# Fitting a nanobody to the helices and loops of an L-PSP protein

This site on an Actinomycetes endoribonuclease L-PSP family protein poses a problem of mixed chemistry. Its helices and loops expose alanine, proline, valine and phenylalanine among acidic and basic side chains. A binder must cover the nonpolar surface while leaving the charged groups either a partner or access to water.

Every structure and effect described here is predicted, and none comes from a binding measurement.

Target sequence: MTNEHPYPPAFRSGDLVSVSGRLGVTETGALLPGGFDAECPQAFANLDAALRSVGATRADVVKVVVYLTDIADRDGLNRVYEEFFAEPRPARTCVGVASLPYGGVVEVEALARVRDV

Starting nanobody: EVQLVESGGGLVQPGGSLTLSCAASGFTSSIFYMAWYRQAPGKKRELVAGIFLGGSTYYMDSVKGRFTISRDNAKNSVYLQMNSLRAEDTAVYYCAATARSPRNPDYYSVYWGQGTLVTVSS

Backbone model:
């Protein structure tokens, strides 16, 4: 699959990493069938892959923003979020939006700081 | 080569039980999420149950209390214990695994089994 977007999955500048919005798509760009309960774990899996592509891990994440087309899915989001992030968990904003690309129902972006060992 | 092989489907009477198994092979990294989907004729494929590498589970409302998902991370296997089966549980059940794509490491891919038929009929 060719990445045709004008932006990378993640951008690293020194110890700062910014992760572009991740949707519940597979590597072909297709949404995973099953609605929120399928898309949300996939979106967080894609966030993990984007972090790793620039040498970061989920433990480096300091801020997450989650976009939902139905804010009632927040409890389902919390289940995935708690599985994805160990304590202490990053700061989070979660907002309802009118629509997302490809007709997705959840999108997640993150900010991370990678420290030297 | 990545493979997912389901087993355990069959014909069962209402109220009966079945155990589905799925063995995953060919993965070079941990499988983040394993799941069972089902698809009845003329209907969309739907997520039935899922289990994260860390053990947290998801169940669709209509199967809660009747179905139990479990996984063996050492064997890369996932199981679905289905109790108190109903006619509406009749479907082809697909094993799914969400794991990092070797072809595009910026994405996870979902890998699918071929499916196993569960028929609940008197």
């Amino acid at each position: 699959m060719t990445n045709e977007h004008p932006y990378p999955p993640a951008f690293r500048s020194g110890d700062l990493v910014s992760v572009s919005g991740r949707l519940g798509v597979t590597e072909t760009g297709a949404l995973l069938p099953g609605g929120f309960d399928a898309e949300c774990p996939q979106a967080f899996a894609n966030l993990d892959a984007a972090l790793r592509s620039v040498g970061a891990t989920r433990a480096d994440v300091v801020k997450v923003v989650v976009y939902l087309t139905d804010i009632a899915d927040r409890d389902g989001l919390n289940r995935v979020y708690e599985e994805f992030f160990a304590e202490p968990r990053p700061a989070r904003t979660c907002v309802g939006v009118a629509s997302l690309p490809y007709g997705g129902v959840v999108e997640v972006e993150a900010l991370a700081r990678v420290r030297d060992v | 080569e990545v493979q997912l092989v389901e087993s355990g489907g069959g014909l069962v009477q209402p109220g009966g039980s079945l155990t589905l198994s799925c063995a995953a092979s060919g993965f070079t990294s941990s499988i983040f999420y394993m799941a069972w989907y089902r698809q009845a004729p003329g209907k969309k494929r739907e997520l039935v149950a899922g289990i994260f590498l860390g053990g947290s589970t998801y169940y669709m409302d209509s199967v809660k209390g009747r179905f139990t998902i479990s996984r063996d991370n050492a064997k890369n296997s996932v199981y679905l214990q289905m109790n108190s089966l109903r006619a509406e549980d009749t479907a082809v059940y697909y094993c799914a695994a969400t794991a990092r794509s070797p072809r595009n490491p910026d994405y996870y891919s979902v890998y699918w089994g071929q499916g196993t038929l569960v028929t609940v009929s008197s």

Residues are numbered sequentially along each chain, not by an antibody scheme. Each mutant is made from, and compared with, the working design, meaning the best so far.

## CDR3 and CDR1 along the central helix

What does Y108F, in the binder's CDR3 loop, do?

Result: Predicted binding is greatly reduced, and the starting design stays. Y108 lies against target A45, D48 and A49, hydrogen-bonding to target D48 through its hydroxyl and to target Q42 and N46 through its backbone. Phenylalanine lacks only the hydroxyl, which suggests that this group matters here, but the mutant cannot be placed reliably.

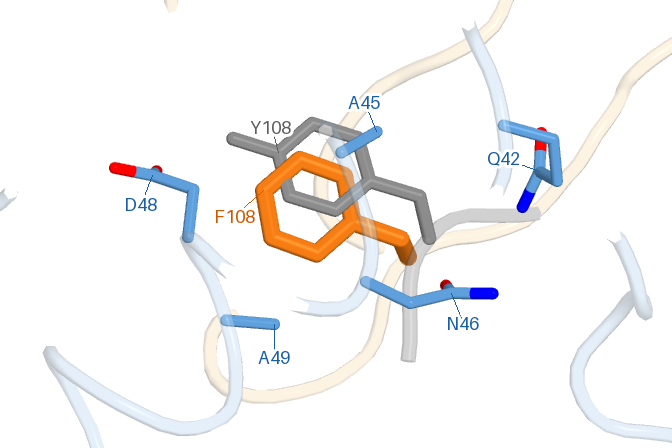
Y108F laid onto the earlier pose, with the old side chain gray, the new one orange, and target Q42, A45, N46, D48 and A49 blue. Each close-up shows one of several predicted models, with close polar atoms joined by dashes; the text goes by what most predictions agree on, which may be fewer bonds.

How does Y33I in CDR1 fare?

Result: It ranks better and becomes the working design. Both side chains rest on target P41, whose nonpolar ring suits isoleucine. Binder D106 gains a backbone hydrogen bond to target R22, but the local contacts do not explain the improvement.

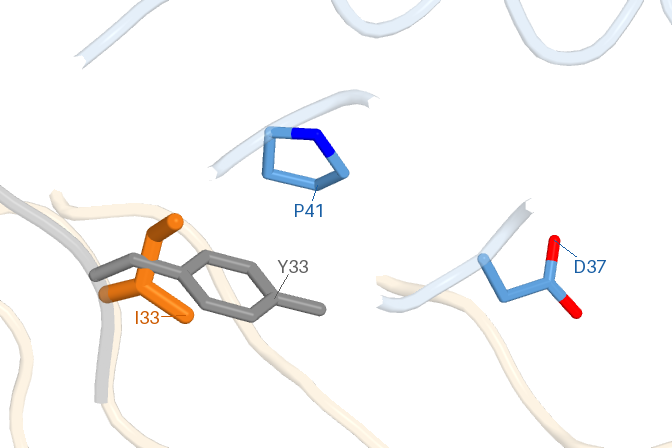
Y33I beside target D37 and P41.

With I33 in place, what is the effect of Y108F?

Result: It is predicted to be harmful and is dropped. F108 keeps the backbone bonds and the packing on target A45 and A49, but cannot bond to target D48. The missing hydroxyl is a plausible cause, although binder contacts with target V80 and R22 also disappear.

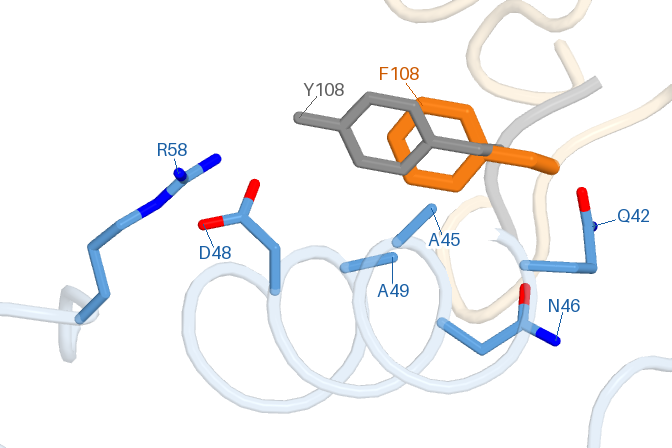
Y108F near target A45, D48 and A49.

What follows from I33Y+S56G+D106G, one change in each CDR?

Result: The mutant ranks far worse and is set aside. Y33 still meets target P41. G56 bonds to target E83 through its backbone but loses serine's packing, while G106 gives up target P9 and R22. Two glycines may also loosen the loops, but no single change can be blamed.

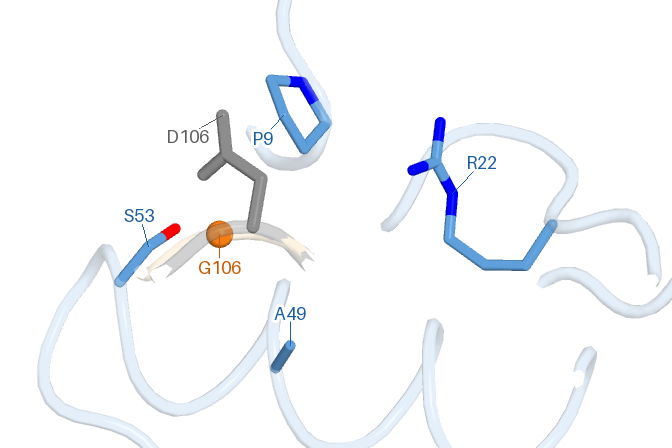
D106G with target P9, R22, A49 and S53.

How does the design respond to Y108W?

Result: Predicted binding falls sharply, so tyrosine stays. No dependable arrangement of the complex emerges. The larger indole may fit poorly over target A45 and A49, where the helix surface leaves little room to adjust.

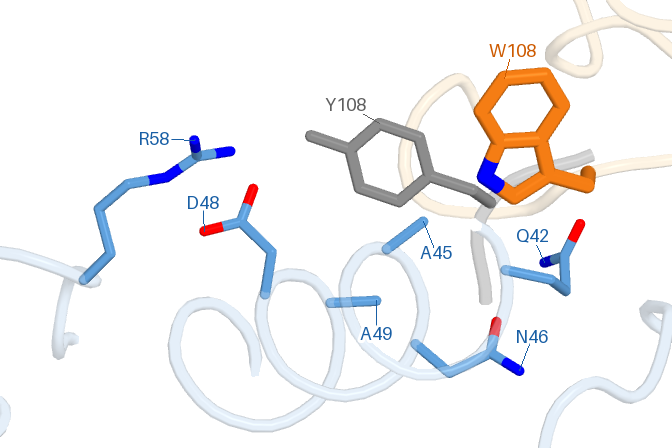
Y108W near target A45, D48 and A49.

## CDR2, CDR3 and the flanks of the site

What happens with F52V+Y58F+R100I, spanning CDR2 and CDR3?

Result: This set is predicted to be very harmful and is discarded. In the working design, F52 covers target P41, V80 and E83, Y58 meets target D37 and P41, and R100 lies against the like-charged target R52. Lost packing may outweigh any relief of repulsion, but the mutant has no trustworthy pose to check.

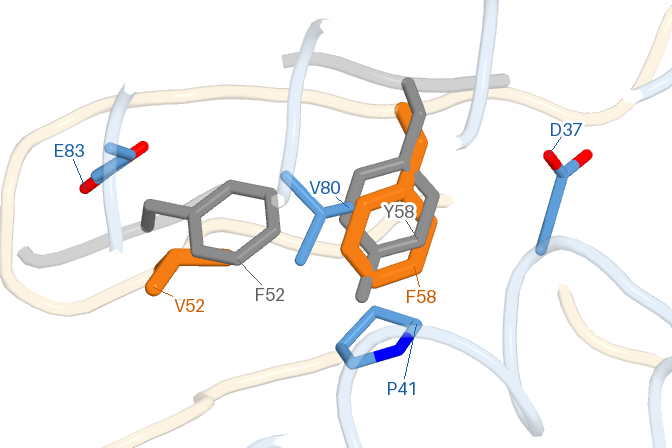
Y58F and F52V with target D37, P41, V80 and E83.

Where does S109T in CDR3 rank?

Result: It ranks better and is carried forward. Serine's hydrogen bond to target E27 gives way to glancing contacts with target T26, E27 and Q42, and framework W112 gains packing on target P33. Threonine's branched side chain may help by shaping the loop.

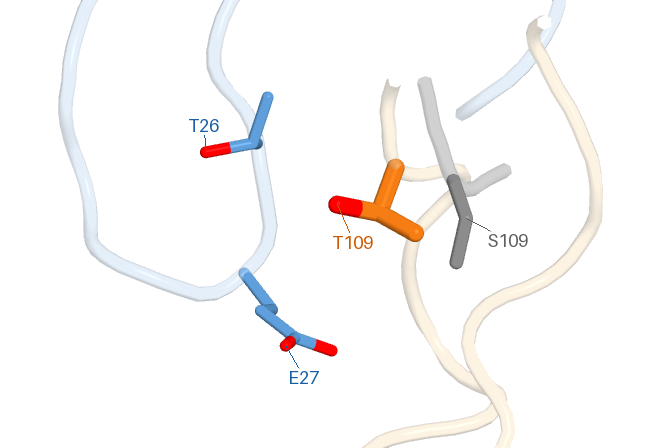
S109T beside target T26 and E27.

What does G54R+S56Y+Y108F do?

Result: Predicted binding is much reduced, and the mutant is dropped. Binder R54 forms a salt bridge with target E83 but approaches the positive target R58. Y56 spreads over target R79, V80 and E83, while F108 loses hydrogen bonds to target D48 and R52. Y108F is harmful alone and probably contributes here.

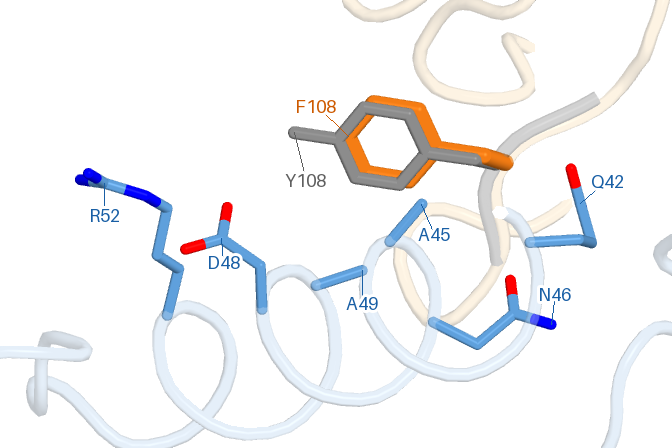
Y108F with target A45, D48, A49 and R52.

How does T57K in CDR2 compare?

Result: Predicted binding is essentially unchanged, and T57 stays. Neither side chain makes lasting contact with the target, so the added charge presumably has nothing to act on.

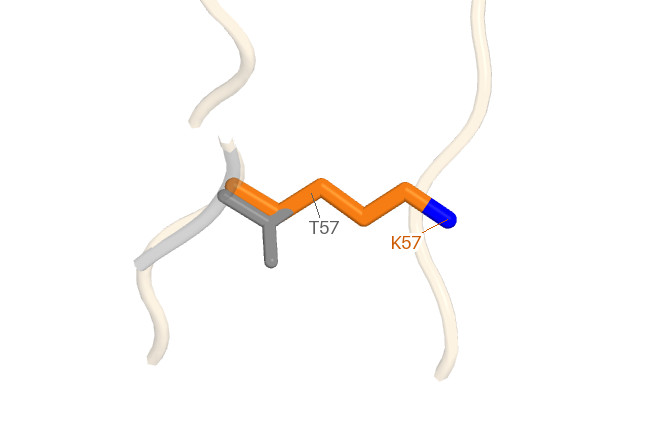
T57K, with no target residue close enough to draw.

## CDR1 and CDR2 across the helical face

What comes of I33Y on its own?

Result: It ranks far worse, leaving I33 in place. Either residue touches target P41, but with tyrosine here, binder Y58 leaves that proline and hydrogen-bonds to target D37. The two tyrosines may compete for space. This change could also account for part of the loss with I33Y+S56G+D106G.

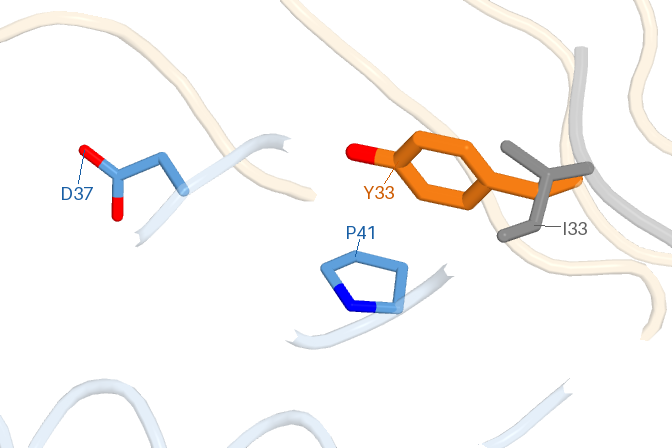
I33Y beside target D37 and P41.

What is the effect of I33W+S56Y+Y58V?

Result: Predicted binding is greatly improved, and all three changes enter the working design. W33 covers target A38 as well as P41. Y56 lies over target R79 and V80 while bonding to target E83 through its backbone, and the smaller V58 still touches target D37.

Valine may make room for tryptophan, though the contributions cannot be separated. Binder Y108 loses its bond to target D48, so that bond is not indispensable.

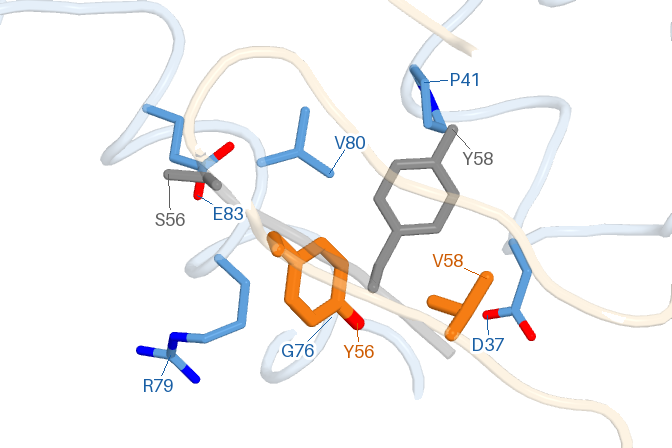
S56Y and Y58V with target D37, P41, R79, V80 and E83.

How does F32L in CDR1 fare?

Result: It is predicted to be strongly harmful, so F32 remains. The phenyl ring reaches target A45, D48, R58 and F84, whereas leucine reaches only the alanine. Hydrophobicity alone seems insufficient without the ring's breadth.

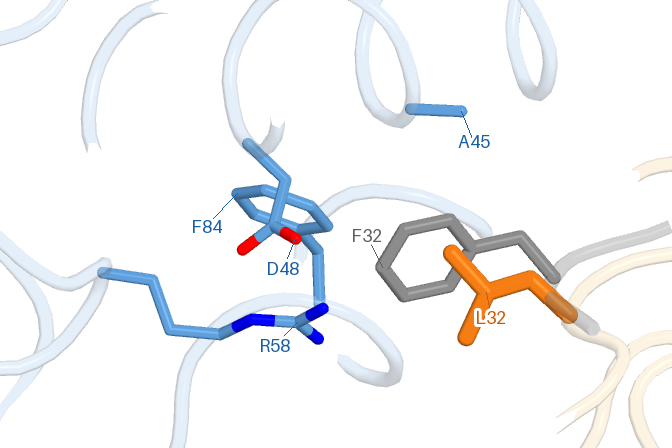
F32L among target A45, D48, R58 and F84.

What does V58R in the binder's CDR2 do?

Result: Predicted binding is reduced, and valine is kept. Arginine retains the packing on target D37 and adds a salt bridge to it, but binder F32 shifts from target A45, D48 and R58 toward P41. The ion pair may not repay that displacement and the cost of stripping water from both charges.

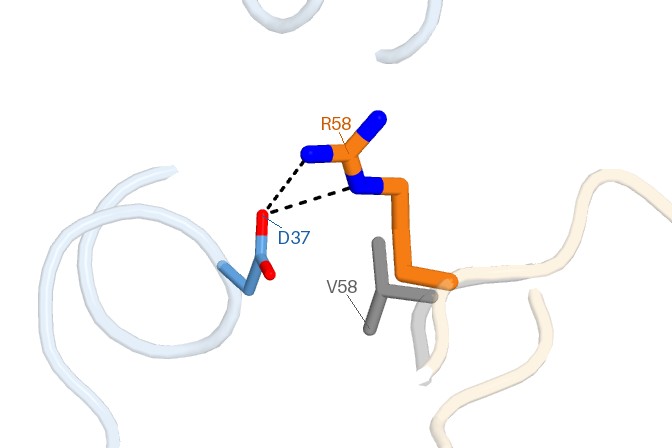
V58R beside target D37.

## The CDRs against the helices and adjoining loop

Where does Y108N rank?

Result: It ranks worse and is not adopted. Asparagine touches target A45 and bonds to its backbone, but the contact with target A49 and the backbone bonds to target Q42 and N46 are gone. A short polar group apparently cannot stand in for the phenol.

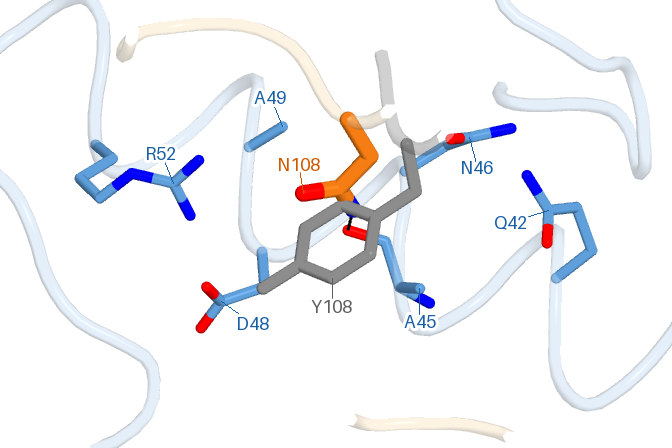
Y108N with target Q42, A45, N46 and A49.

What follows from G54Y in CDR2?

Result: The change is predicted to be harmless but brings no clear gain, so glycine stays. The backbone bond to target E83 survives, and the ring adds packing on that same glutamate. Covering a flexible, charged side chain may be worth little.

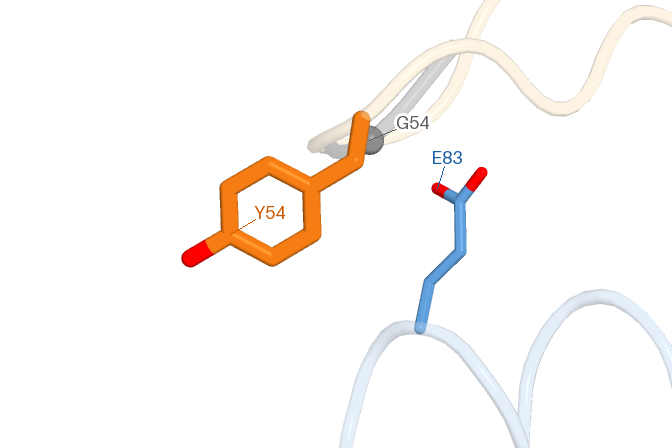
G54Y beside target E83.

How does Y56V+T98D+T109I, in CDR2 and CDR3, compare?

Result: It ranks far worse and is discarded. The complex cannot be modelled with confidence, so explanations are tentative. V56 removes the ring that covers target R79 and V80, D98 puts a charge where threonine grazes target L32 and Q42, and I109 removes a hydroxyl near target T26 and Q42.

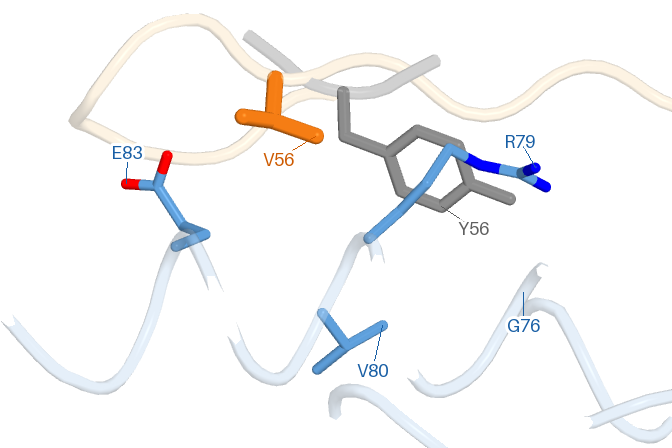
Y56V with target G76, R79, V80 and E83.

What is the effect of Y108I?

Result: Predicted binding is greatly reduced, and Y108 stays. Isoleucine keeps the backbone bonds and meets target Q42 and A45, but not A49. Binder F32 also loses target D48, R58 and F84, suggesting that tyrosine helps seat CDR1.

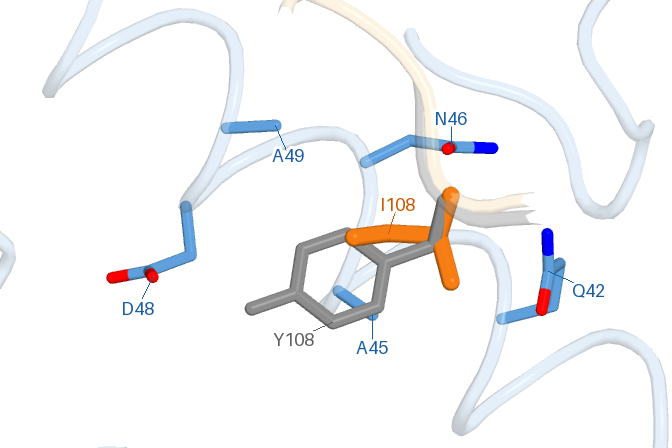
Y108I with target Q42, A45, N46, D48 and A49.

What happens with W33Y+L53S+V58Y, in CDR1 and CDR2?

Result: Together these are predicted to be very harmful, and none is kept. Y33 holds target P41 but loses A38, and binder S53 gives up leucine's light touch on target R58 and E83. Binder Y58 bonds to target D37 and leans on target R79, while F52 loses target F84. This fits an unfavorable pairing of tyrosines at 33 and 58, without isolating it.

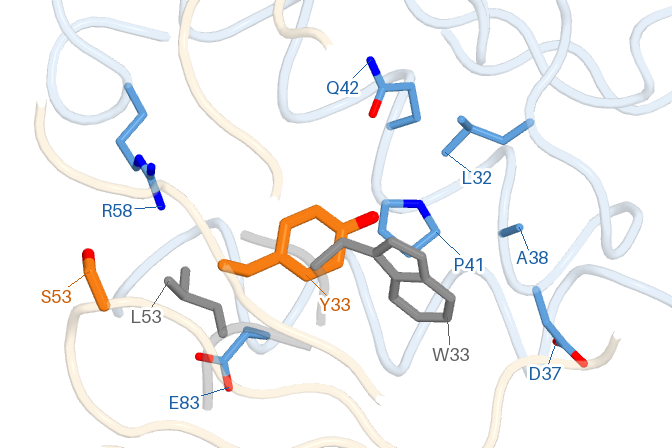
W33Y and L53S with target A38, P41, R58 and E83.

How does S101L in CDR3 fare?

Result: The mutant ranks far worse, so serine is retained. S101 hydrogen-bonds to target E27, whereas leucine only brushes it and offers the carboxylate no partner. Binder F32 also moves off target A45, D48 and R58, so the cost may involve a wider shift.

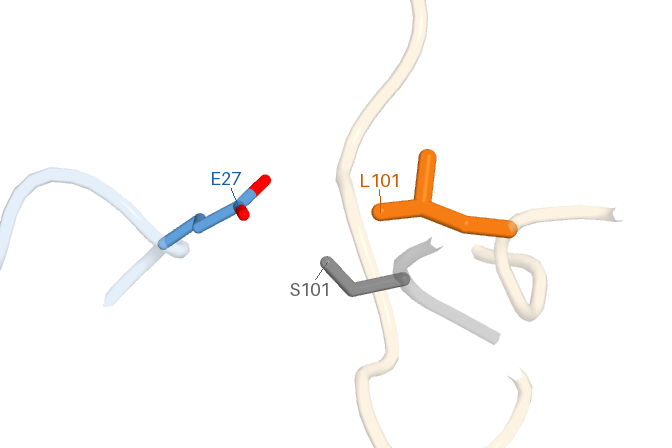
S101L beside target E27, with the old binder laid onto the new pose.

## The whole interface

The best design overall is the I33W+S56Y+Y58V mutant, which differs from the start by Y33W+S56Y+Y58V+S109T. It ranks far better than the starting nanobody, and its interface is predicted with confidence.

Final sequence: EVQLVESGGGLVQPGGSLTLSCAASGFTSSIFWMAWYRQAPGKKRELVAGIFLGGYTVYMDSVKGRFTISRDNAKNSVYLQMNSLRAEDTAVYYCAATARSPRNPDYYTVYWGQGTLVTVSS

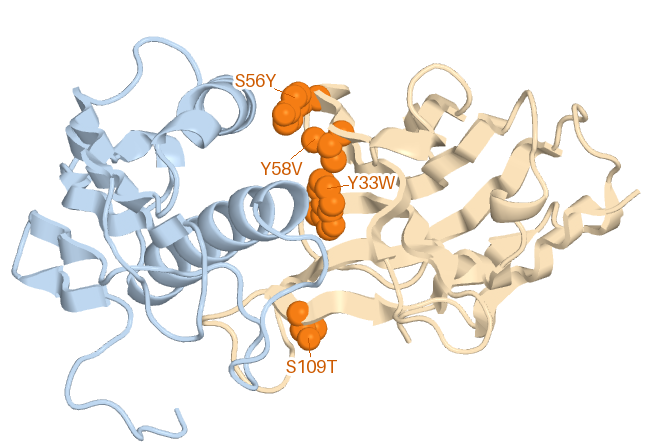
The final complex, with the target pale blue, the binder pale orange and side chains that differ from the start as orange spheres.

The predictions favor broad aromatic side chains over the target's helices. Binder position 108 prefers tyrosine against target A45 and A49, ahead of phenylalanine, tryptophan, asparagine and isoleucine. Position 32 prefers phenylalanine, which spans target A45 to F84. Binder W33, Y56 and a compact V58 are favored as a set, covering target D37, A38, P41, R79 and V80. Binder F52 bridges target P41 and V80, though it is never tested alone.

Beside the target loop bearing T26 and E27, the predictions favor small hydroxyl-bearing residues, serine at binder position 101 and threonine at 109. Positions 54 and 57 tolerate tyrosine and lysine, respectively, without benefit.

The predictions argue against tyrosine at 33 alongside tyrosine at 58, leucine at 32 or 101, and arginine at 58. On this surface, a new salt bridge or hydrogen bond does not ensure better predicted binding when packing elsewhere is disturbed.